A tryptophan with a glutamate for its next neighbour marked this site on a DUF222 domain-containing protein from Actinomycetota. Beside the pair ran a helix that mixed small and branched hydrophobic side chains with charged ones.

Target sequence: MEAPQHMRALERANLVRLARAELKRAIARGDMEASEVVADCPWETESMTISELLTSQRRWGRTRARKFLMPLSLNENKQLGTLTSRQRRLLATELATRSTSRETLAV

Starting minibinder, 73 residues: SDREAQRLAGKQLYLLSLREWSMEHLRQKQGELAAGGDPVLLRIQISAAKEFIQIVDERLAATATAMAEEAAQ

Structure prediction before any mutation:
């Protein structure tokens, strides 16, 4: 009887992995912005770490992600679903600012 | 704005890709059931996949509404 609940949990985890993989591809393509993911935190991203999200972006490696997080005092292994409202706003705003600045410099 | 319209279009593309993958996953589980797979496990998996697709479809509908509002400005 507890097997059905366990099986449902395993299948939910599988669907989350499917959705997360597709989201990372969308971020890499530029279809989705990392700042939007942080702000909205759709259910497929709740268990995603900050590092995993940041490194999904084109030209973002682990070193760049760590340097980005250092002044924000955010742990790279913290899951997006566990961010406080303040941390969520800070991360989303800084990501949006970084994206806007890069776009401005390219022009 | 052009940025908001572009953002909504990208979100729609993501959700459509997710829906396509989810439908294939569902179809695969339905085929396994028809081929004599474990019905207790597979019916749970099929139910979970259908619920997931409904959530994606709700997000697609909300995105389409937002796109229509953005186009009407």

The binder met the target with two helices. Each trial mutated the incumbent, the best design up to that point, and was judged against it. All structures and outcomes here are computed predictions, and none was checked by experiment.

Trial 1 combined p.Gln6Arg and p.Leu13Arg on the binder's first helix. Gln6 had no lasting contact, and Leu13 only grazed target Asp31. Bearing both substitutions, the binder was predicted to bind more strongly, and it became the incumbent. Arg13 lay against Asp31 and formed a salt bridge with it, while Arg6 stayed free. The new charge pair was the likelier cause, although neither mutation was tried alone.

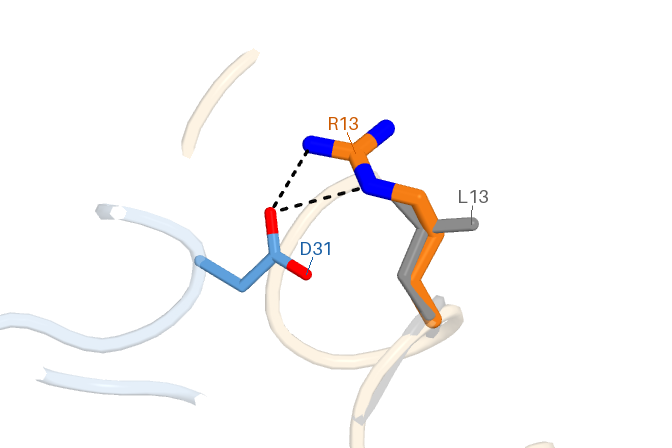
The p.Leu13Arg mutation beside target Asp31, with the old side chain gray, the new one orange and the target residue blue. These views use one predicted model apiece and draw its polar contacts as dashes; the text goes by what most predictions agree on, which may be fewer bonds.

Trial 2 paired p.Arg3Ile, on the first helix, with p.Val40Ala, on the second. Arg3 had brushed target Thr100, and Val40 had rested on target Met1. The pair was evaluated for its effect on binding, and the computed call was neutral, so the incumbent stayed. Neither new residue held a contact, suggesting that the old ones had contributed little.

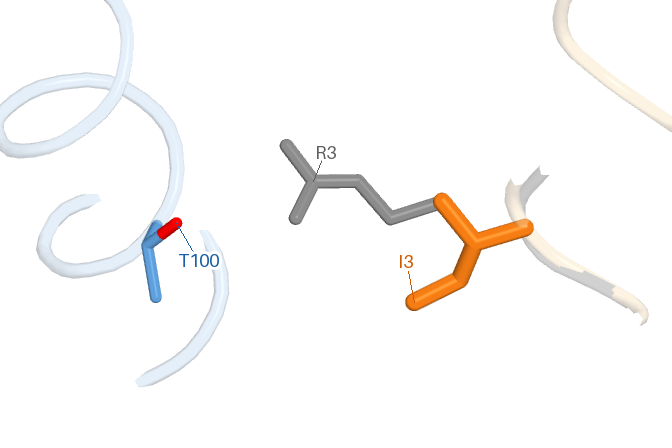
The p.Arg3Ile mutation near target Thr100.

Trial 3 introduced p.Arg59Met on the second helix, where the arginine formed a salt bridge with target Glu44. Predicted binding suffered, and the mutation was dropped. Met59 lay against target Trp43 instead, but this nonpolar contact apparently could not repay the lost charge pair.

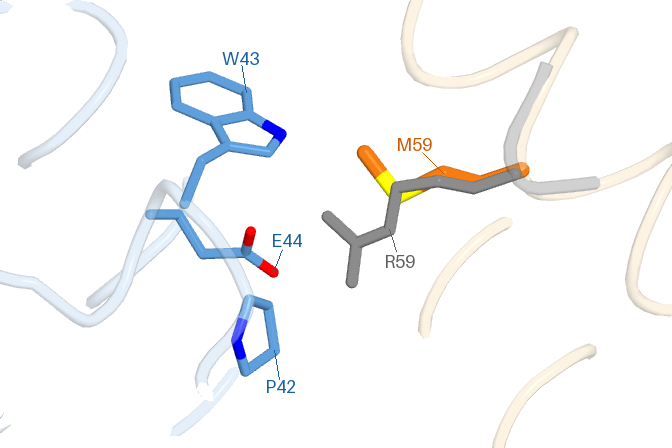
The p.Arg59Met mutation with target Pro42, Trp43 and Glu44.

Trial 4 replaced the same partner of target Glu44 through p.Arg59Tyr. With this substitution, the binder was expected to bind far less strongly, and Arg59 was retained. Tyrosine also settled on target Trp43 without a salt bridge. Two unlike neutral residues had thus fallen short, pointing to a need for positive charge; the contacts did not explain why tyrosine cost more.

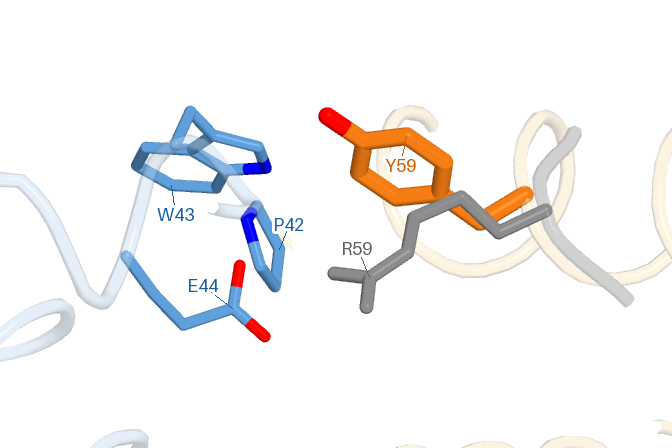
The p.Arg59Tyr mutation with target Pro42, Trp43 and Glu44.

Trial 5 made p.Gly10Thr and p.Lys11Ala on the first helix. Gly10 had scarcely reached target Asp31, while Lys11 leaned on target Met32. The predicted effect on binding was strongly unfavorable, and both were discarded. Thr10 touched Met32, but Ala11 held nothing. Binder Arg7 switched its salt bridge from target Glu36 to Asp40, and binder Tyr14 lost target Ala26. Added bulk at position 10, the missing lysine chain, or both may have shifted the helix.

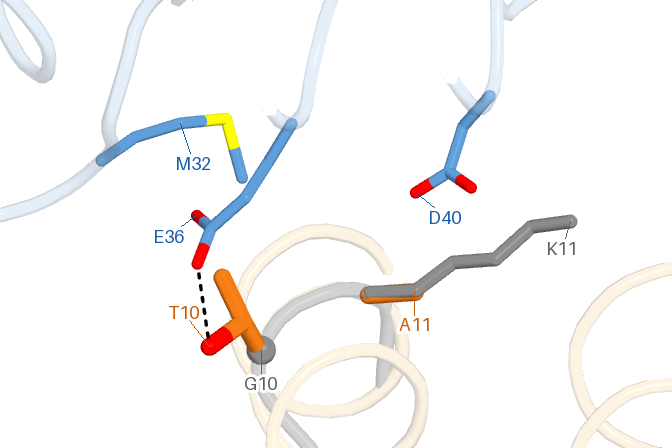
The p.Gly10Thr and p.Lys11Ala mutations with target Met32, Glu36 and Asp40, the old binder laid onto the new pose.

Trial 6 changed both helices with p.His25Ser and p.Ala48Tyr. His25 had hydrogen-bonded to target Glu11, and Ala48 had sat against the same residue. Modelled binding suffered badly, and the incumbent stood. Ser25 made no contact, whereas Tyr48 spread over target Arg8, Glu11 and Leu15. Binder Lys11 gained a salt bridge to target Glu36, but binder Ile44 and Phe52 lost target Pro4 and Ala19, respectively. Either the lost hydrogen bond or crowding by the ring could have been responsible.

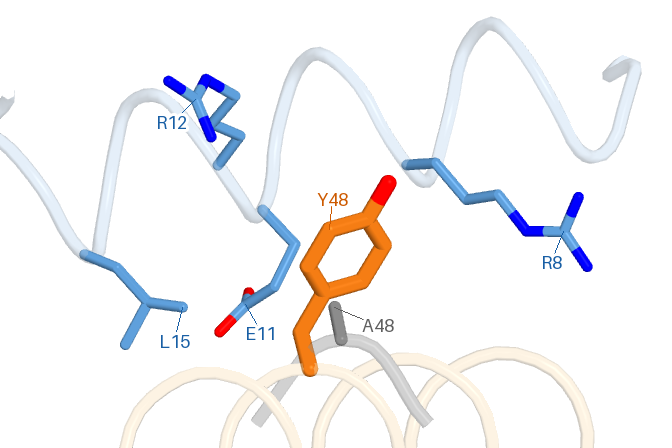
The p.Ala48Tyr mutation among target Arg8, Glu11, Arg12 and Leu15.

Trial 7 placed p.Ser22Phe on the first helix, where the serine had no regular partner. Bearing this substitution, the binder was predicted to bind more strongly and took over as incumbent. Phe22 nestled against target Leu15 and Trp43, probably covering hydrophobic surface that serine could not reach. Binder Phe52 meanwhile traded target Ala19 for Arg12 and Val16, and binder Ala48 eased away from target Glu11.

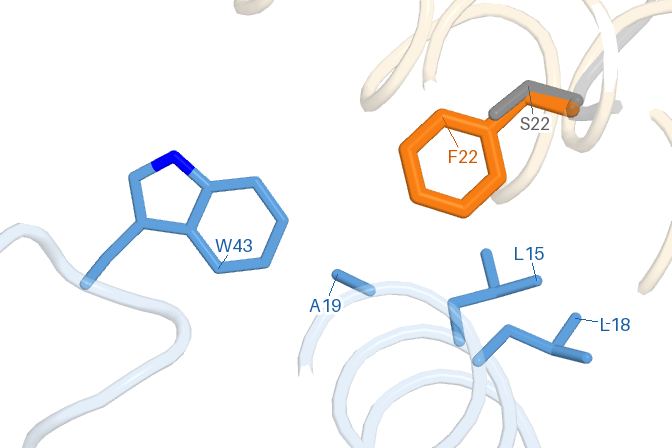
The p.Ser22Phe mutation among target Leu15, Leu18, Ala19 and Trp43.

Trial 8 joined p.Trp21Val, on the first helix, to p.Ile55Met, on the second. Trp21 had lain across target Glu22 and Arg25, hydrogen-bonding to the former, and Ile55 had touched target Trp43. The computed verdict on binding was favorable, and both were carried forward. Val21 still touched Glu22, and Met55 still touched Trp43. Binder His25 now reached target Leu18, and binder Gln45 hydrogen-bonded to target Glu11. A smaller residue at 21 or a more flexible one at 55 may have let the helices seat better.

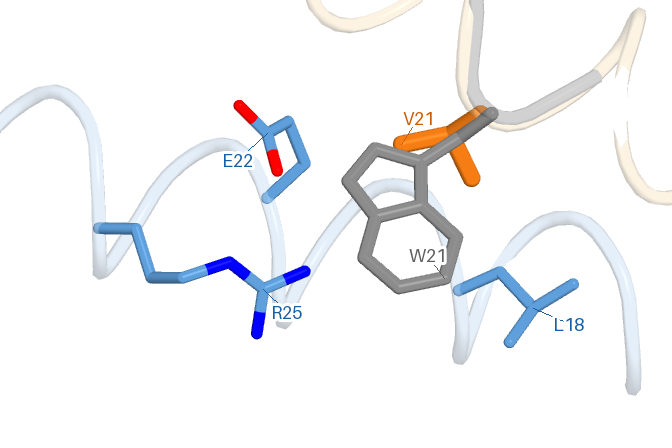
The p.Trp21Val mutation with target Leu18, Glu22 and Arg25.

Trial 9 applied p.Gln45Lys to the second-helix glutamine that touched and hydrogen-bonded to target Glu11. Predicted binding was essentially unaffected, so Gln45 remained. Lys45 kept the packing but lost the hydrogen bond and formed no salt bridge. Opposite charges placed close together need not pair.

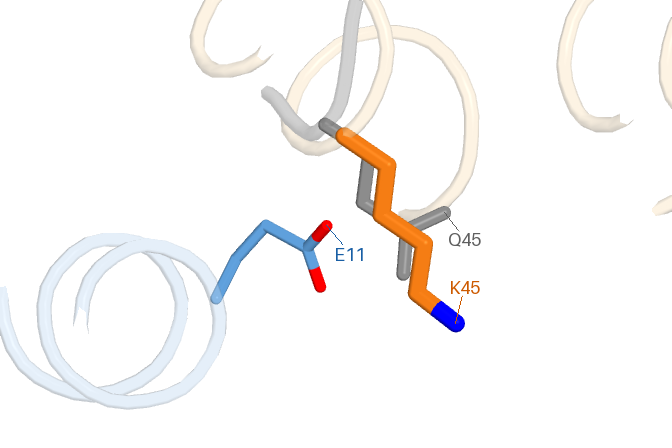
The p.Gln45Lys mutation beside target Glu11.

Trial 10 brought p.Ile44Thr and p.Ala48Val to the second helix. Ile44 had covered target Pro4, Met7 and Arg8, while Ala48 skimmed target Glu11 and Leu15. With both substitutions, the binder had about the same predicted strength, and neither was kept. Thr44 gave up Pro4, and Val48 met target Arg8, Glu11 and Arg12. Binder Val40 gained target Met7, and binder Ser47 hydrogen-bonded to Arg8. Gains and losses may have cancelled.

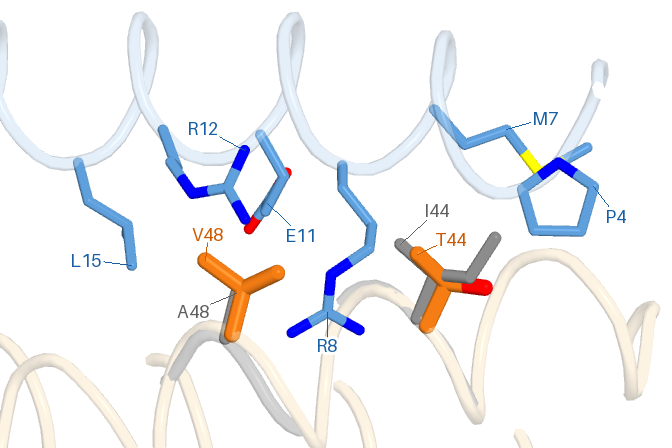
The p.Ile44Thr and p.Ala48Val mutations with target Pro4, Met7, Arg8, Glu11, Arg12 and Leu15.

Trial 11 made p.Gln28Glu at a first-helix position with no settled contact. Its effect on binding was computed to be neutral, leaving the incumbent in place. Glu28 also stood clear of the target, presumably too distant for its charge to matter.

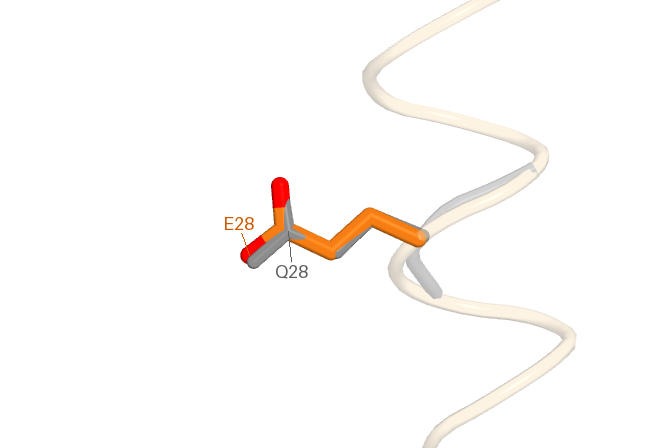
The p.Gln28Glu mutation, with no target residue close enough to draw.

Trial 12 returned, with p.Gln45His, to the glutamine bonded to target Glu11. Modelled binding hardly moved, and the mutation was set aside. Like lysine, histidine touched Glu11 without a hydrogen bond, which suggested that this bond was worth little.

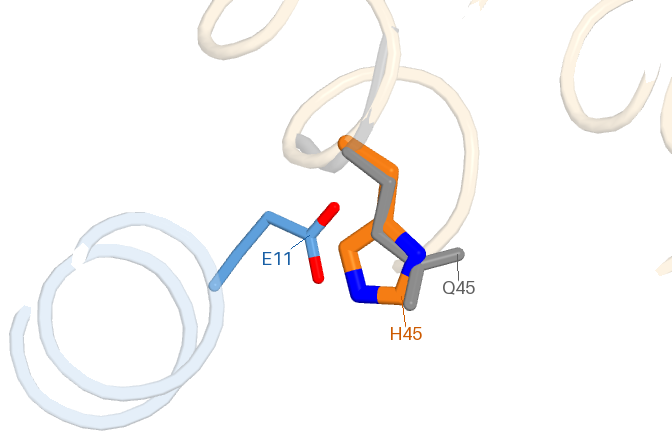
The p.Gln45His mutation beside target Glu11.

Trial 13 combined p.Pro39Ala and p.Met55Leu on the second helix. Pro39 had no stable contact, and Met55 rested on target Trp43. Bearing these substitutions, the binder was expected to bind about as strongly, and the incumbent held. Ala39 stayed clear and Leu55 kept the tryptophan contact, so leucine seemed an adequate stand-in for methionine.

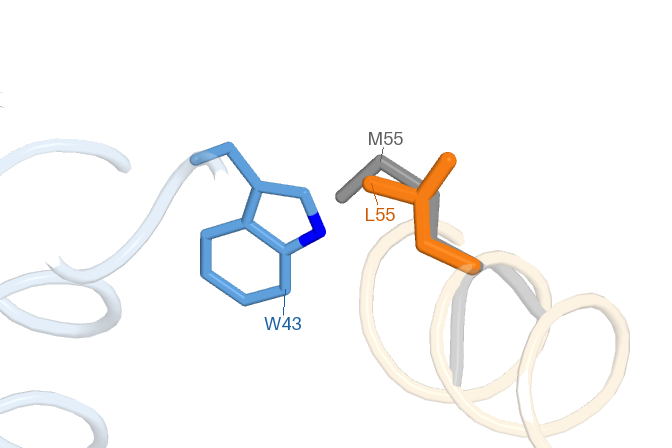
The p.Met55Leu mutation beside target Trp43.

Trial 14 introduced p.Ser17Tyr on the first helix, where serine hydrogen-bonded to target Glu22 and Arg29. The call on predicted binding was neutral, and serine was retained. Tyr17 lay against the same residues, apparently exchanging hydrogen bonds for packing of similar value.

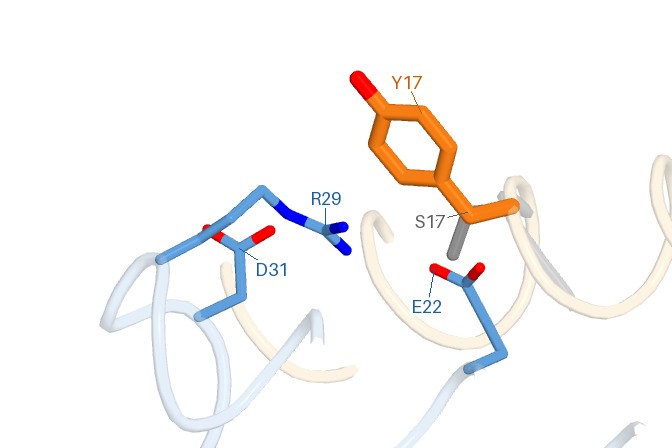
The p.Ser17Tyr mutation with target Glu22, Arg29 and Asp31.

Trial 15, p.Phe22Tyr, added a hydroxyl to the ring that touched target Leu15 and Trp43. Computed binding was much the same, so Phe22 stayed. Tyr22 preserved both contacts and hydrogen-bonded to the Leu15 backbone, while binder Ser17 gained packing against target Glu22. The new bond may only have repaid the cost of stripping water from the hydroxyl.

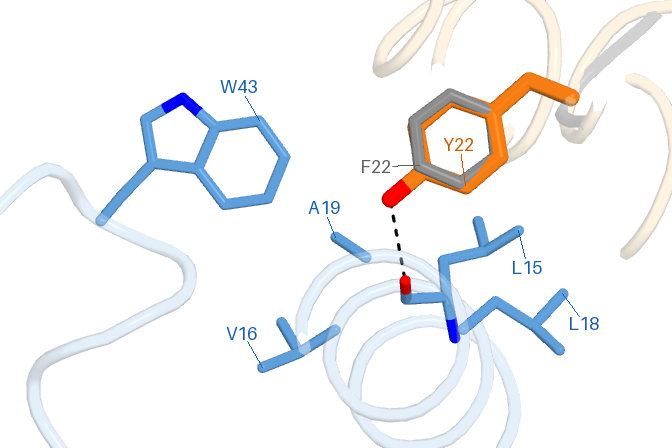
The p.Phe22Tyr mutation among target Leu15, Val16, Leu18, Ala19 and Trp43.

Trial 16 put p.Ala49Pro into the second helix, where alanine just reached target Leu15. With proline there, the binder's predicted strength was about unchanged, and the mutation was not adopted. Pro49 pressed on Leu15, and binder Ser17 and Val21 gained packing against target Glu22 and Leu18, respectively. Binder Leu18 lost Glu22, however, and binder Gln45 lost its bond to target Glu11. Proline usually strains a helix, so the added packing may have offset a cost.

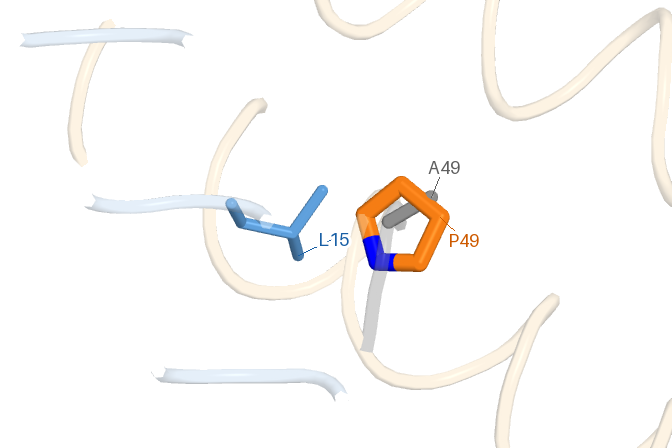
The p.Ala49Pro mutation beside target Leu15.

Trial 17 made p.Val40Glu near the start of the second helix, where valine lightly touched target Met7. The modelled effect on binding was neutral, and the incumbent remained. Glu40 lay more fully against Met7 but formed no salt bridge, which may explain why it brought no gain.

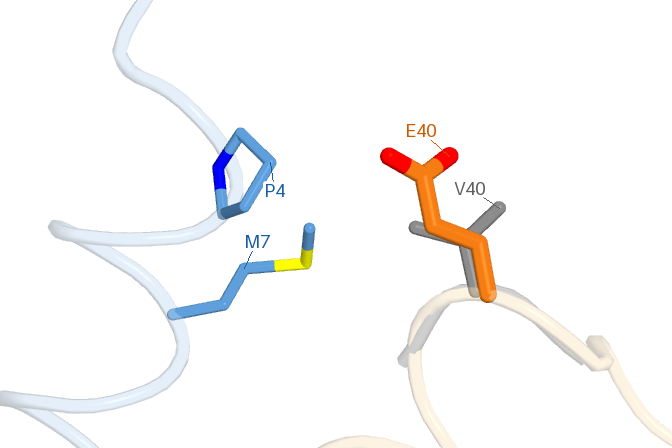
The p.Val40Glu mutation with target Pro4 and Met7.

The best design overall was the incumbent from trial 8, carrying p.Gln6Arg, p.Leu13Arg, p.Trp21Val, p.Ser22Phe and p.Ile55Met. It ranked far above the start in predicted binding, and its interface was modelled with confidence.

Final sequence: SDREARRLAGKQRYLLSLREVFMEHLRQKQGELAAGGDPVLLRIQISAAKEFIQMVDERLAATATAMAEEAAQ

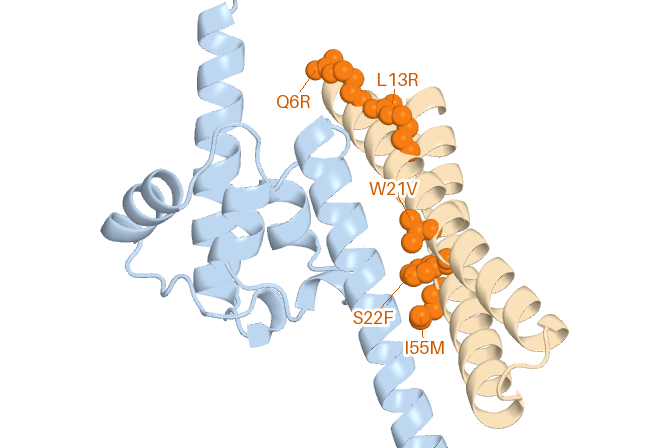
The whole final complex, with the target pale blue, the binder pale orange and the side chains that differ from the start as orange spheres.

The predictions favored a hydrophobic centre flanked by charge pairs. Target Leu15 and Trp43 were best served by an aromatic ring at binder position 22, either phenylalanine or tyrosine, alongside binder Phe52. Valine at 21 together with methionine at 55 suited this centre, and leucine at 55 was tolerated. Around it, the favored designs had arginines at 13 and 59 facing target Asp31 and Glu44. Binder Arg7 paired with target Glu36, and binder Tyr14 lay among target Glu22, Leu23, Ala26 and Met32, though neither these two nor Phe52 was varied.

The predictions argued against replacing Arg59 with a neutral residue, enlarging Gly10 while shortening Lys11, or trimming His25 while placing a large ring at 48. Binder positions 3, 17, 28, 39, 40, 44, 45 and 49 accepted the mutations tried without benefit, so an extra contact alone was no reason to expect stronger binding.